# Shaping a nanobody against a Burkholderiaceae ferredoxin

A phenylalanine on one strand of the target, a Burkholderiaceae ferredoxin, marked the binding site, forming a hydrophobic patch with nearby isoleucine and leucine side chains. Every structure and binding effect described here was predicted by computation, not measured.

Target sequence: MYIILTSKPGQYRSEATDGIEPVEVHDYFYGERHVAVFVVAAIRGDAKVKIVDDDSPTTVNLVPTKFFEHFSSVPDALRSIQDLAGHGHTDARVVRRPAAHAQ

Starting nanobody (VHH) sequence: QVQLVESGGGVVQPGRSLRLSCAASGFTYNLKEMGWYRQAPGKQRELVASIDILVDPTNYADSVKGRFTISRDNSKNTMYLQMNSLKPEDTAVYYCATTLLFSRPGLYYWGQGTQVTVSS

Predicted complex (target, then binder):
């Protein structure tokens, strides 16, 4: 099973913990702005996503993966990311990061 | 998880203005979209205005275009609906709502609603 982790540059980041393995990283742009980072990650069993606020880095939220949409395959997760960019936004783009920087 | 509290409703005469506020608290990360909905007596709840956090475009119901403006103050985690040139048909309970990016399908968070009444 796969989930999608979201980070927003300058606002917050989502980090994988034990039981979550990042597979692919996609950058979301609107025009020239880097708006979000999406990480497709494999999960097994119950796990938690660590969310860290950039303005309050000592404030940490652990969010159970059961609250995330689960995808049965990486292509299904990628389709969901691409659909987000295609909601009538001509300036929105998703760019896959090279595998050497998957995080 | 996310808690939404609306305020700013009231009773006003046609042609007047109101500003609704929606304060978000709790887990407010991963917001995909925030919006204002309304439900008049005997009618279905309908979208009034929404703002997409990942992109700039806002959406408005045709019946409110040019009269209503949605905006957001990130420093206060608060969304606003400025309602100008109010008409009797704008009478409804107004709700703010949100969902999270890549959350479990059907997971929406709603406020309690605030009454807006436009009458002579």
């Amino acid at each position: 099973m796969y989930i999608i982790l979201t980070s927003k540059p300058g606002q917050y980041r989502s980090e994988a913990t034990d039981g979550i393995e990042p597979v692919e990283v996609h950058d979301y742009f609107y025009g020239e702005r880097h708006v979000a980072v999406f990480v497709v990650a494999a999960i097994r069993g119950d796990a938690k996503v660590k969310i860290v606020d950039d303005d309050s880095p000592t404030t940490v939220n652990l969010v159970p993966t059961k609250f995330f949409e689960h995808f049965s395959s990486v292509p299904d997760a990628l389709r969901s990311i691409q659909d987000l960019a295609g909601h009538g936004h001509t300036d929105a783009r998703v760019v896959r990061r090279p595998a050497a920087h998957a995080q | 998880q996310v808690q939404l509290v609306e305020s700013g409703g009231g009773v006003v005469q046609p042609g007047r203005s109101l500003r609704l506020s929606c304060a978000a608290s709790g887990f407010t990360y991963n917001l995909k979209e925030m919006g204002w909905y309304r439900q008049a007596p005997g009618k279905q709840r309908e979208l009034v205005a929404s703002i997409d956090i990942l992109v700039d475009p806002t959406n408005y119901a045709d019946s409110v275009k040019g009269r209503f403006t949605i905006s957001r103050d990130n420093s206060k985690n608060t969304m606003y609906l400025q309602m100008n040139s109010l008409k009797p048909e704008d009478t409804a309970v107004y709700y703010c709502a949100t969902t999270l990016l890549f959350s479990r399908p059907g997971l929406y968070y709603w406020g309690q609603g605030t009454q807006v009444t436009v009458s002579s």

Residues were numbered sequentially along each chain, without an antibody scheme. Each round made replacements in the template, the best binder design up to that point.

## Round 1

N to H at position 30 and D to K at position 52 together ranked better and gave the new template. In CDR1, histidine gave up asparagine's hydrogen bond to target Y12 but rested against both Y12 and T6. In CDR2, position 52 only grazed the target, at H89 before and H87 after, and binder L54 left target L84. Neither replacement could be credited separately.

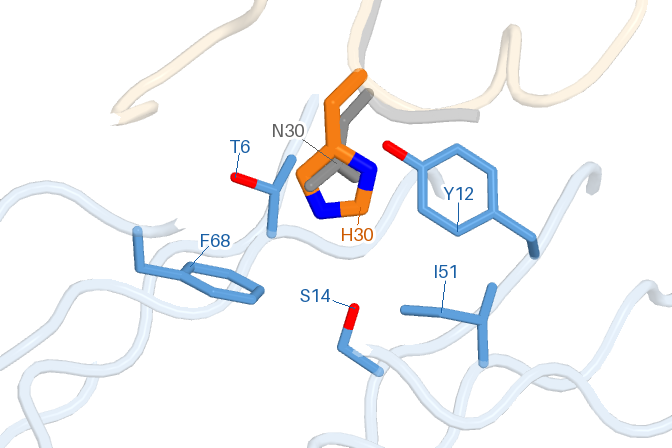
N to H at position 30, with the old side chain gray, the new one orange, and target T6, Y12, I51 and F68 blue. In every panel, a dashed line is a polar contact in that particular model; the text follows the consensus of the predictions, so the two can differ.

## Round 2

F to P at position 102 had a large negative predicted effect and was dropped. This CDR3 phenylalanine had nestled among target I4, F38, S80, I81 and L84, its backbone hydrogen-bonded to that of E69. The variant could not be placed reliably, plausibly because proline has neither an aromatic ring nor a backbone NH.

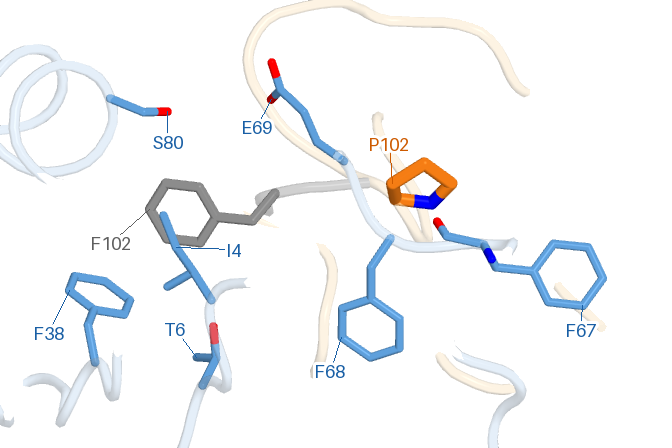
F to P at position 102, overlaid on the earlier pose beside target I4, F38, E69 and S80.

## Round 3

With F to S at position 102 and P to V at position 105, computed binding went down sharply, and the template stood. Binder F102 had occupied the hydrophobic patch while P105 lay against target E69. No dependable binding geometry emerged. Serine was probably too small and polar for the patch, though valine's share was unknown.

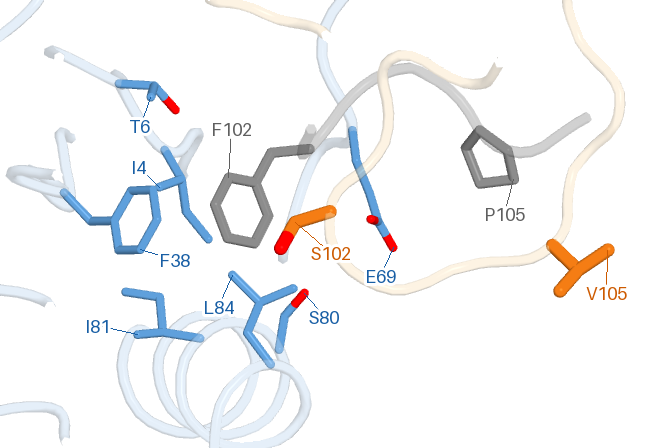
F to S at position 102 and P to V at position 105, superimposed on the earlier pose near target F38, E69 and L84.

## Round 4

P to Y at position 57 raised computed binding and was carried forward. The template's CDR2 proline had no consistent contact, whereas tyrosine leaned on target H89. Binder H30 also gained target F68, and binder L54 gained target K8 and F38. The larger ring may have helped both directly and by settling the neighbouring loops.

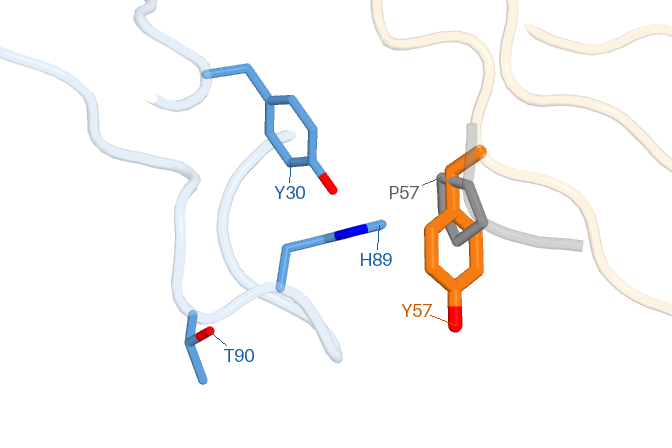
P to Y at position 57, with target Y30, H89 and T90.

## Round 5

The pairing of I to L at position 53 with F to V at position 102 ranked far worse and was discarded. Binder I53 had only brushed target K8, while F102 had filled the hydrophobic patch. The variant found no credible fit. Valine's short reach seemed the likelier cause, although it was not tested alone.

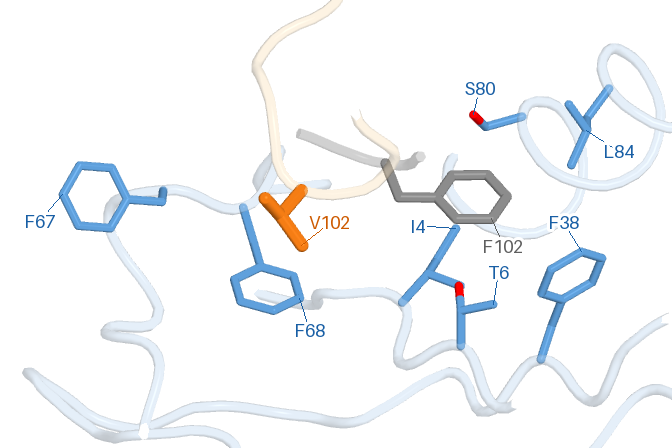
F to V at position 102, laid onto the earlier pose among target I4, F38, S80 and L84.

## Round 6

R to S at position 104 left computed binding about level, so the template stayed. Serine kept this CDR3 position's backbone hydrogen bond to target F67 but lost arginine's packing against K66 and F67. Binder L101 and P105 lost target T6 and E69 respectively, perhaps offset by a new salt bridge between binder D56 and target R33.

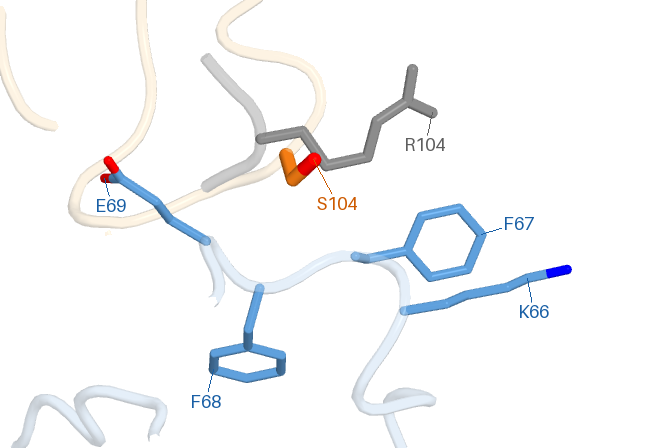
R to S at position 104, beside target K66, F67, F68 and E69.

## Round 7

The predicted effect of R to V at position 104 was roughly neutral, and arginine was retained. Valine lost target K66 but still touched F67 and bonded to its backbone. Since arginine, serine and valine ranked alike, the main chain appeared to matter more here than the side chain.

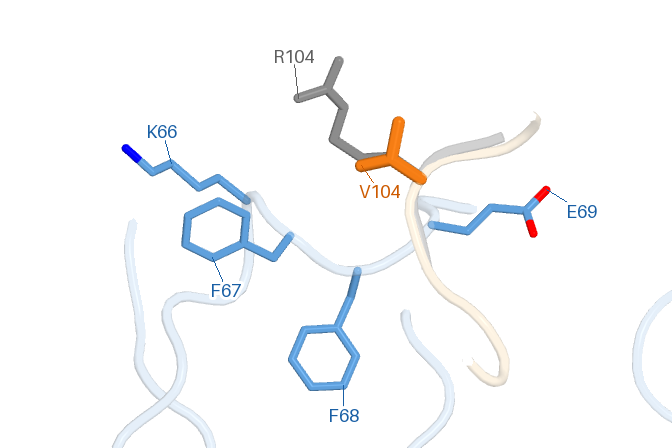
R to V at position 104, beside target K66, F67, F68 and E69.

## Round 8

V to L at position 55 ranked worse and was not kept. Leucine preserved this CDR2 position's contacts with target Y28 and Y30 and added V35, but binder L54 lost target F38. The extra bulk may have nudged that neighbour out of place.

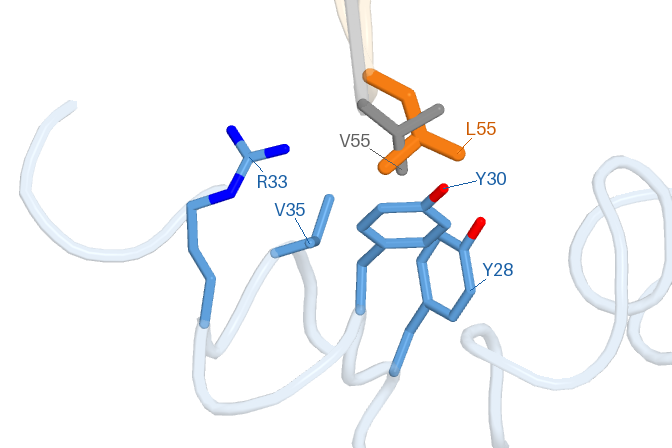
V to L at position 55, with target Y28, Y30, R33 and V35.

## Round 9

H to F at position 30 plus F to L at position 102 sent computed binding far down, leaving the template unchanged. Binder F30 kept histidine's contacts and added target T6 and a backbone hydrogen bond to Y12. Binder L102 held target I4, F38 and E69 but no longer reached the helical residues S80, I81 and L84. Binder L54, L101 and R104 also shed contacts, while K52 gained target H87. Losing the helix was a plausible cause, though the replacements were not separated.

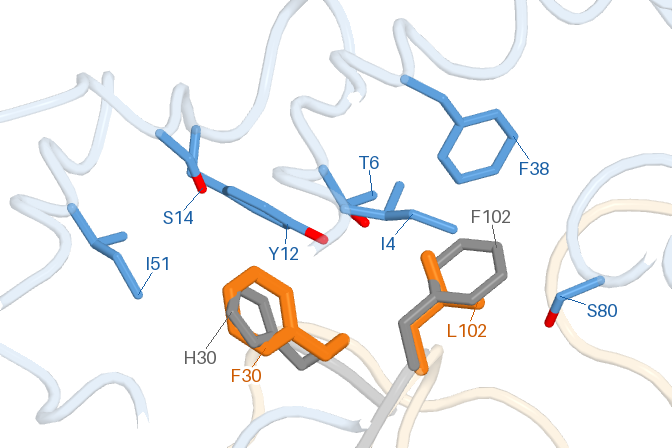
H to F at position 30 and F to L at position 102, with target I4, T6, Y12, F38 and S80.

## Round 10

Y to M at position 29 ranked far worse and was set aside. The CDR1 tyrosine had lain against target Y12, I51 and D53 and hydrogen-bonded to D53. Methionine gained a backbone hydrogen bond to Y12 but lost I51 and the D53 bond, and binder H30, L54 and L101 lost contacts too. A flexible chain without a hydroxyl apparently could not stand in for the rigid phenol.

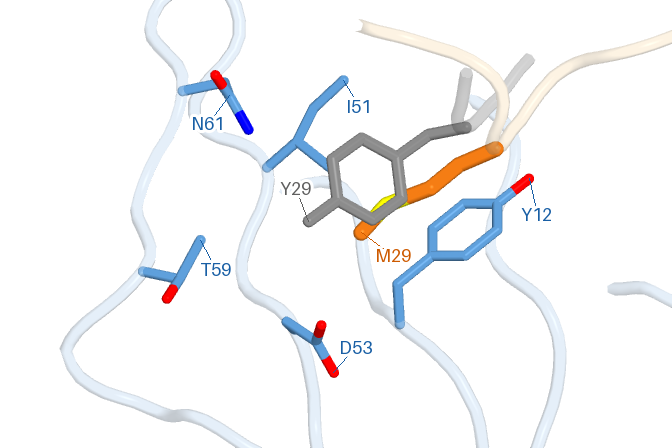
Y to M at position 29, with target Y12, I51, D53 and N61.

## Round 11

For I to Y at position 53 with Y to S at position 57, the predicted effect was negative, and neither was adopted. Binder Y53 found no stable partner where isoleucine had grazed target K8, and binder S57 only skimmed target H89. Binder H30 and L54 lost the contacts gained in round 4, although H30 bonded to target Y12 and binder D56 met target Y30. This suggested, without isolating it, a cost for removing the ring at position 57.

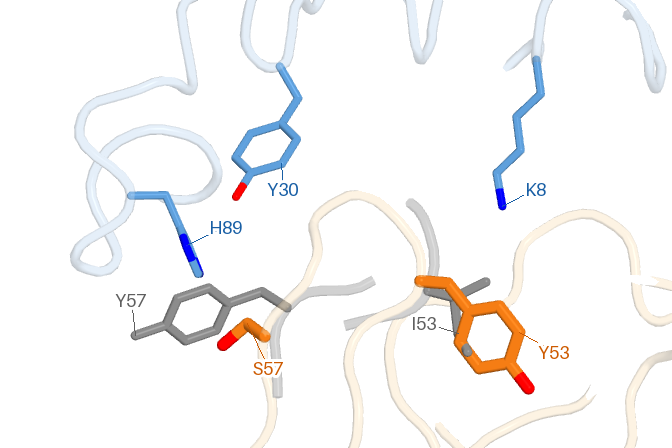
I to Y at position 53 and Y to S at position 57, with target K8, Y30 and H89.

## Round 12

Computed binding fell steeply after L to S at position 101, so leucine stayed. This CDR3 side chain had spanned target T6 on a strand and L84 on a helix. With serine the complex could not be modelled convincingly, suggesting a need for nonpolar bulk beside binder F102.

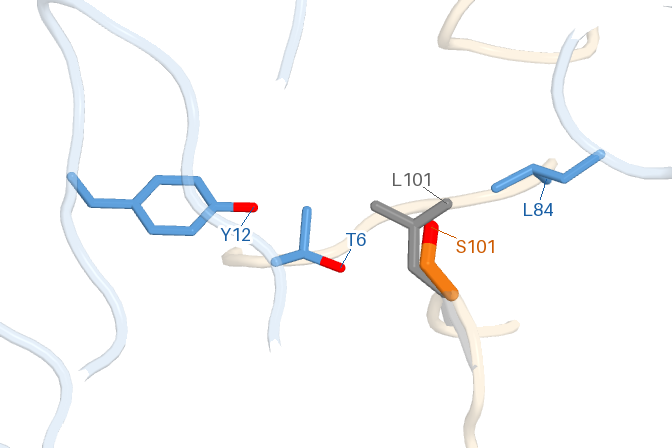
L to S at position 101, with target T6, Y12 and L84.

## Round 13

F to L at position 102 combined with R to S at position 104 ranked far worse and was rejected. The original residues had engaged the hydrophobic patch and target K66, F67 and E69, but the variant's placement was too uncertain to assign contacts. Because the serine alone had been neutral, the leucine was probably responsible.

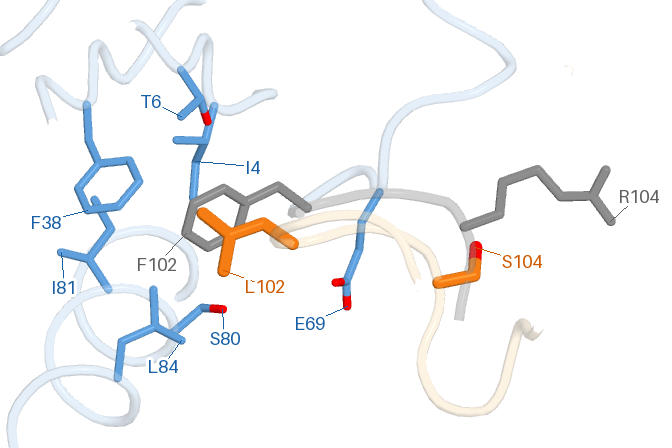
F to L at position 102 and R to S at position 104, with target I4, F38, E69 and L84.

## Round 14

L to F at position 54 and F to R at position 102 had a strongly negative predicted effect, and the template held. Both original side chains had touched target F38, and the variant adopted no trustworthy orientation. Burying arginine's charge in the hydrophobic patch was probably costly, though the larger ring at position 54 may have contributed.

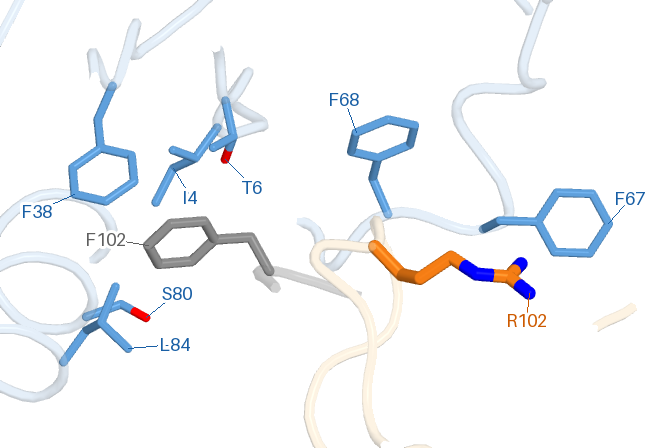
F to R at position 102, overlaid on the earlier pose among target I4, F38, S80 and L84.

## Round 15

L to I at position 54 lowered computed binding and was not carried forward. Leucine had reached target K8, Y28, A36 and F38, whereas isoleucine kept only Y28. Binder H30 and L101 also lost target F68 and T6 respectively, and easing the like-charge approach of framework R72 to target K8 did not compensate. Branching nearer the backbone seemingly fitted this surface less well.

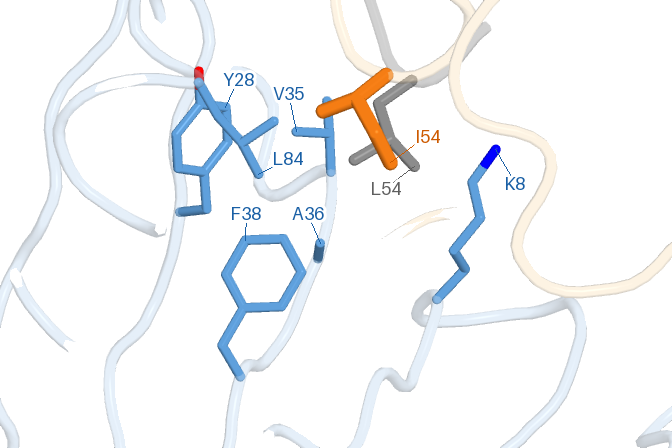
L to I at position 54, with target K8, Y28, A36 and F38.

## Round 16

H to N at position 30 with K to L at position 52 ranked better and became the template. The restored asparagine traded packing against target Y12, I51 and F68 for backbone and side-chain hydrogen bonds to Y12. Binder position 52 stayed marginal, grazing target H87 instead of H89. Because opposite replacements at position 30 had both accompanied gains, position 52 may have mattered, but its contacts did not explain how.

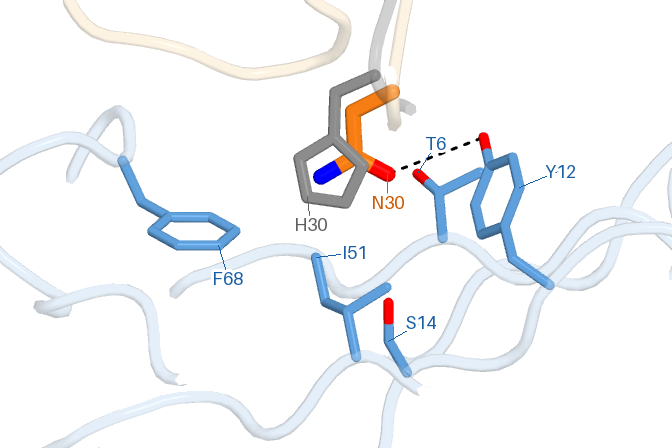
H to N at position 30, with target T6, Y12, I51 and F68.

## The resulting design

The round 16 design was the best overall and ranked far better than the start, with a moderately confident predicted interface. Its net replacements were D to L at position 52 and P to Y at position 57.

Final sequence: QVQLVESGGGVVQPGRSLRLSCAASGFTYNLKEMGWYRQAPGKQRELVASILILVDYTNYADSVKGRFTISRDNSKNTMYLQMNSLKPEDTAVYYCATTLLFSRPGLYYWGQGTQVTVSS

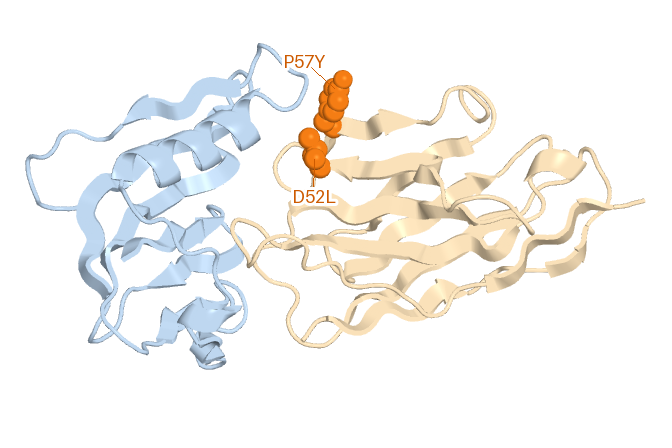
The final complex, with the target pale blue, the binder pale orange and side chains differing from the start as orange spheres.

## What the target wanted from a binder

The predictions favored phenylalanine at binder position 102, reaching from target I4 and F38 to the helix, with leucine beside it at 101. They also favored tyrosine at 29, bonded to target D53. In CDR2 they preferred leucine at 54, compact valine at 55 and tyrosine at 57 against target H89. Asparagine at 30 with leucine at 52 was supported only as a pair. Position 104 tolerated varied side chains, all of which kept the backbone bond to target F67.

The predictions disfavored every design lacking binder F102, as well as serine at 101 and methionine at 29. Even conservative replacements at 54 and 55 lowered computed binding, suggesting that shape mattered there as well as hydrophobicity.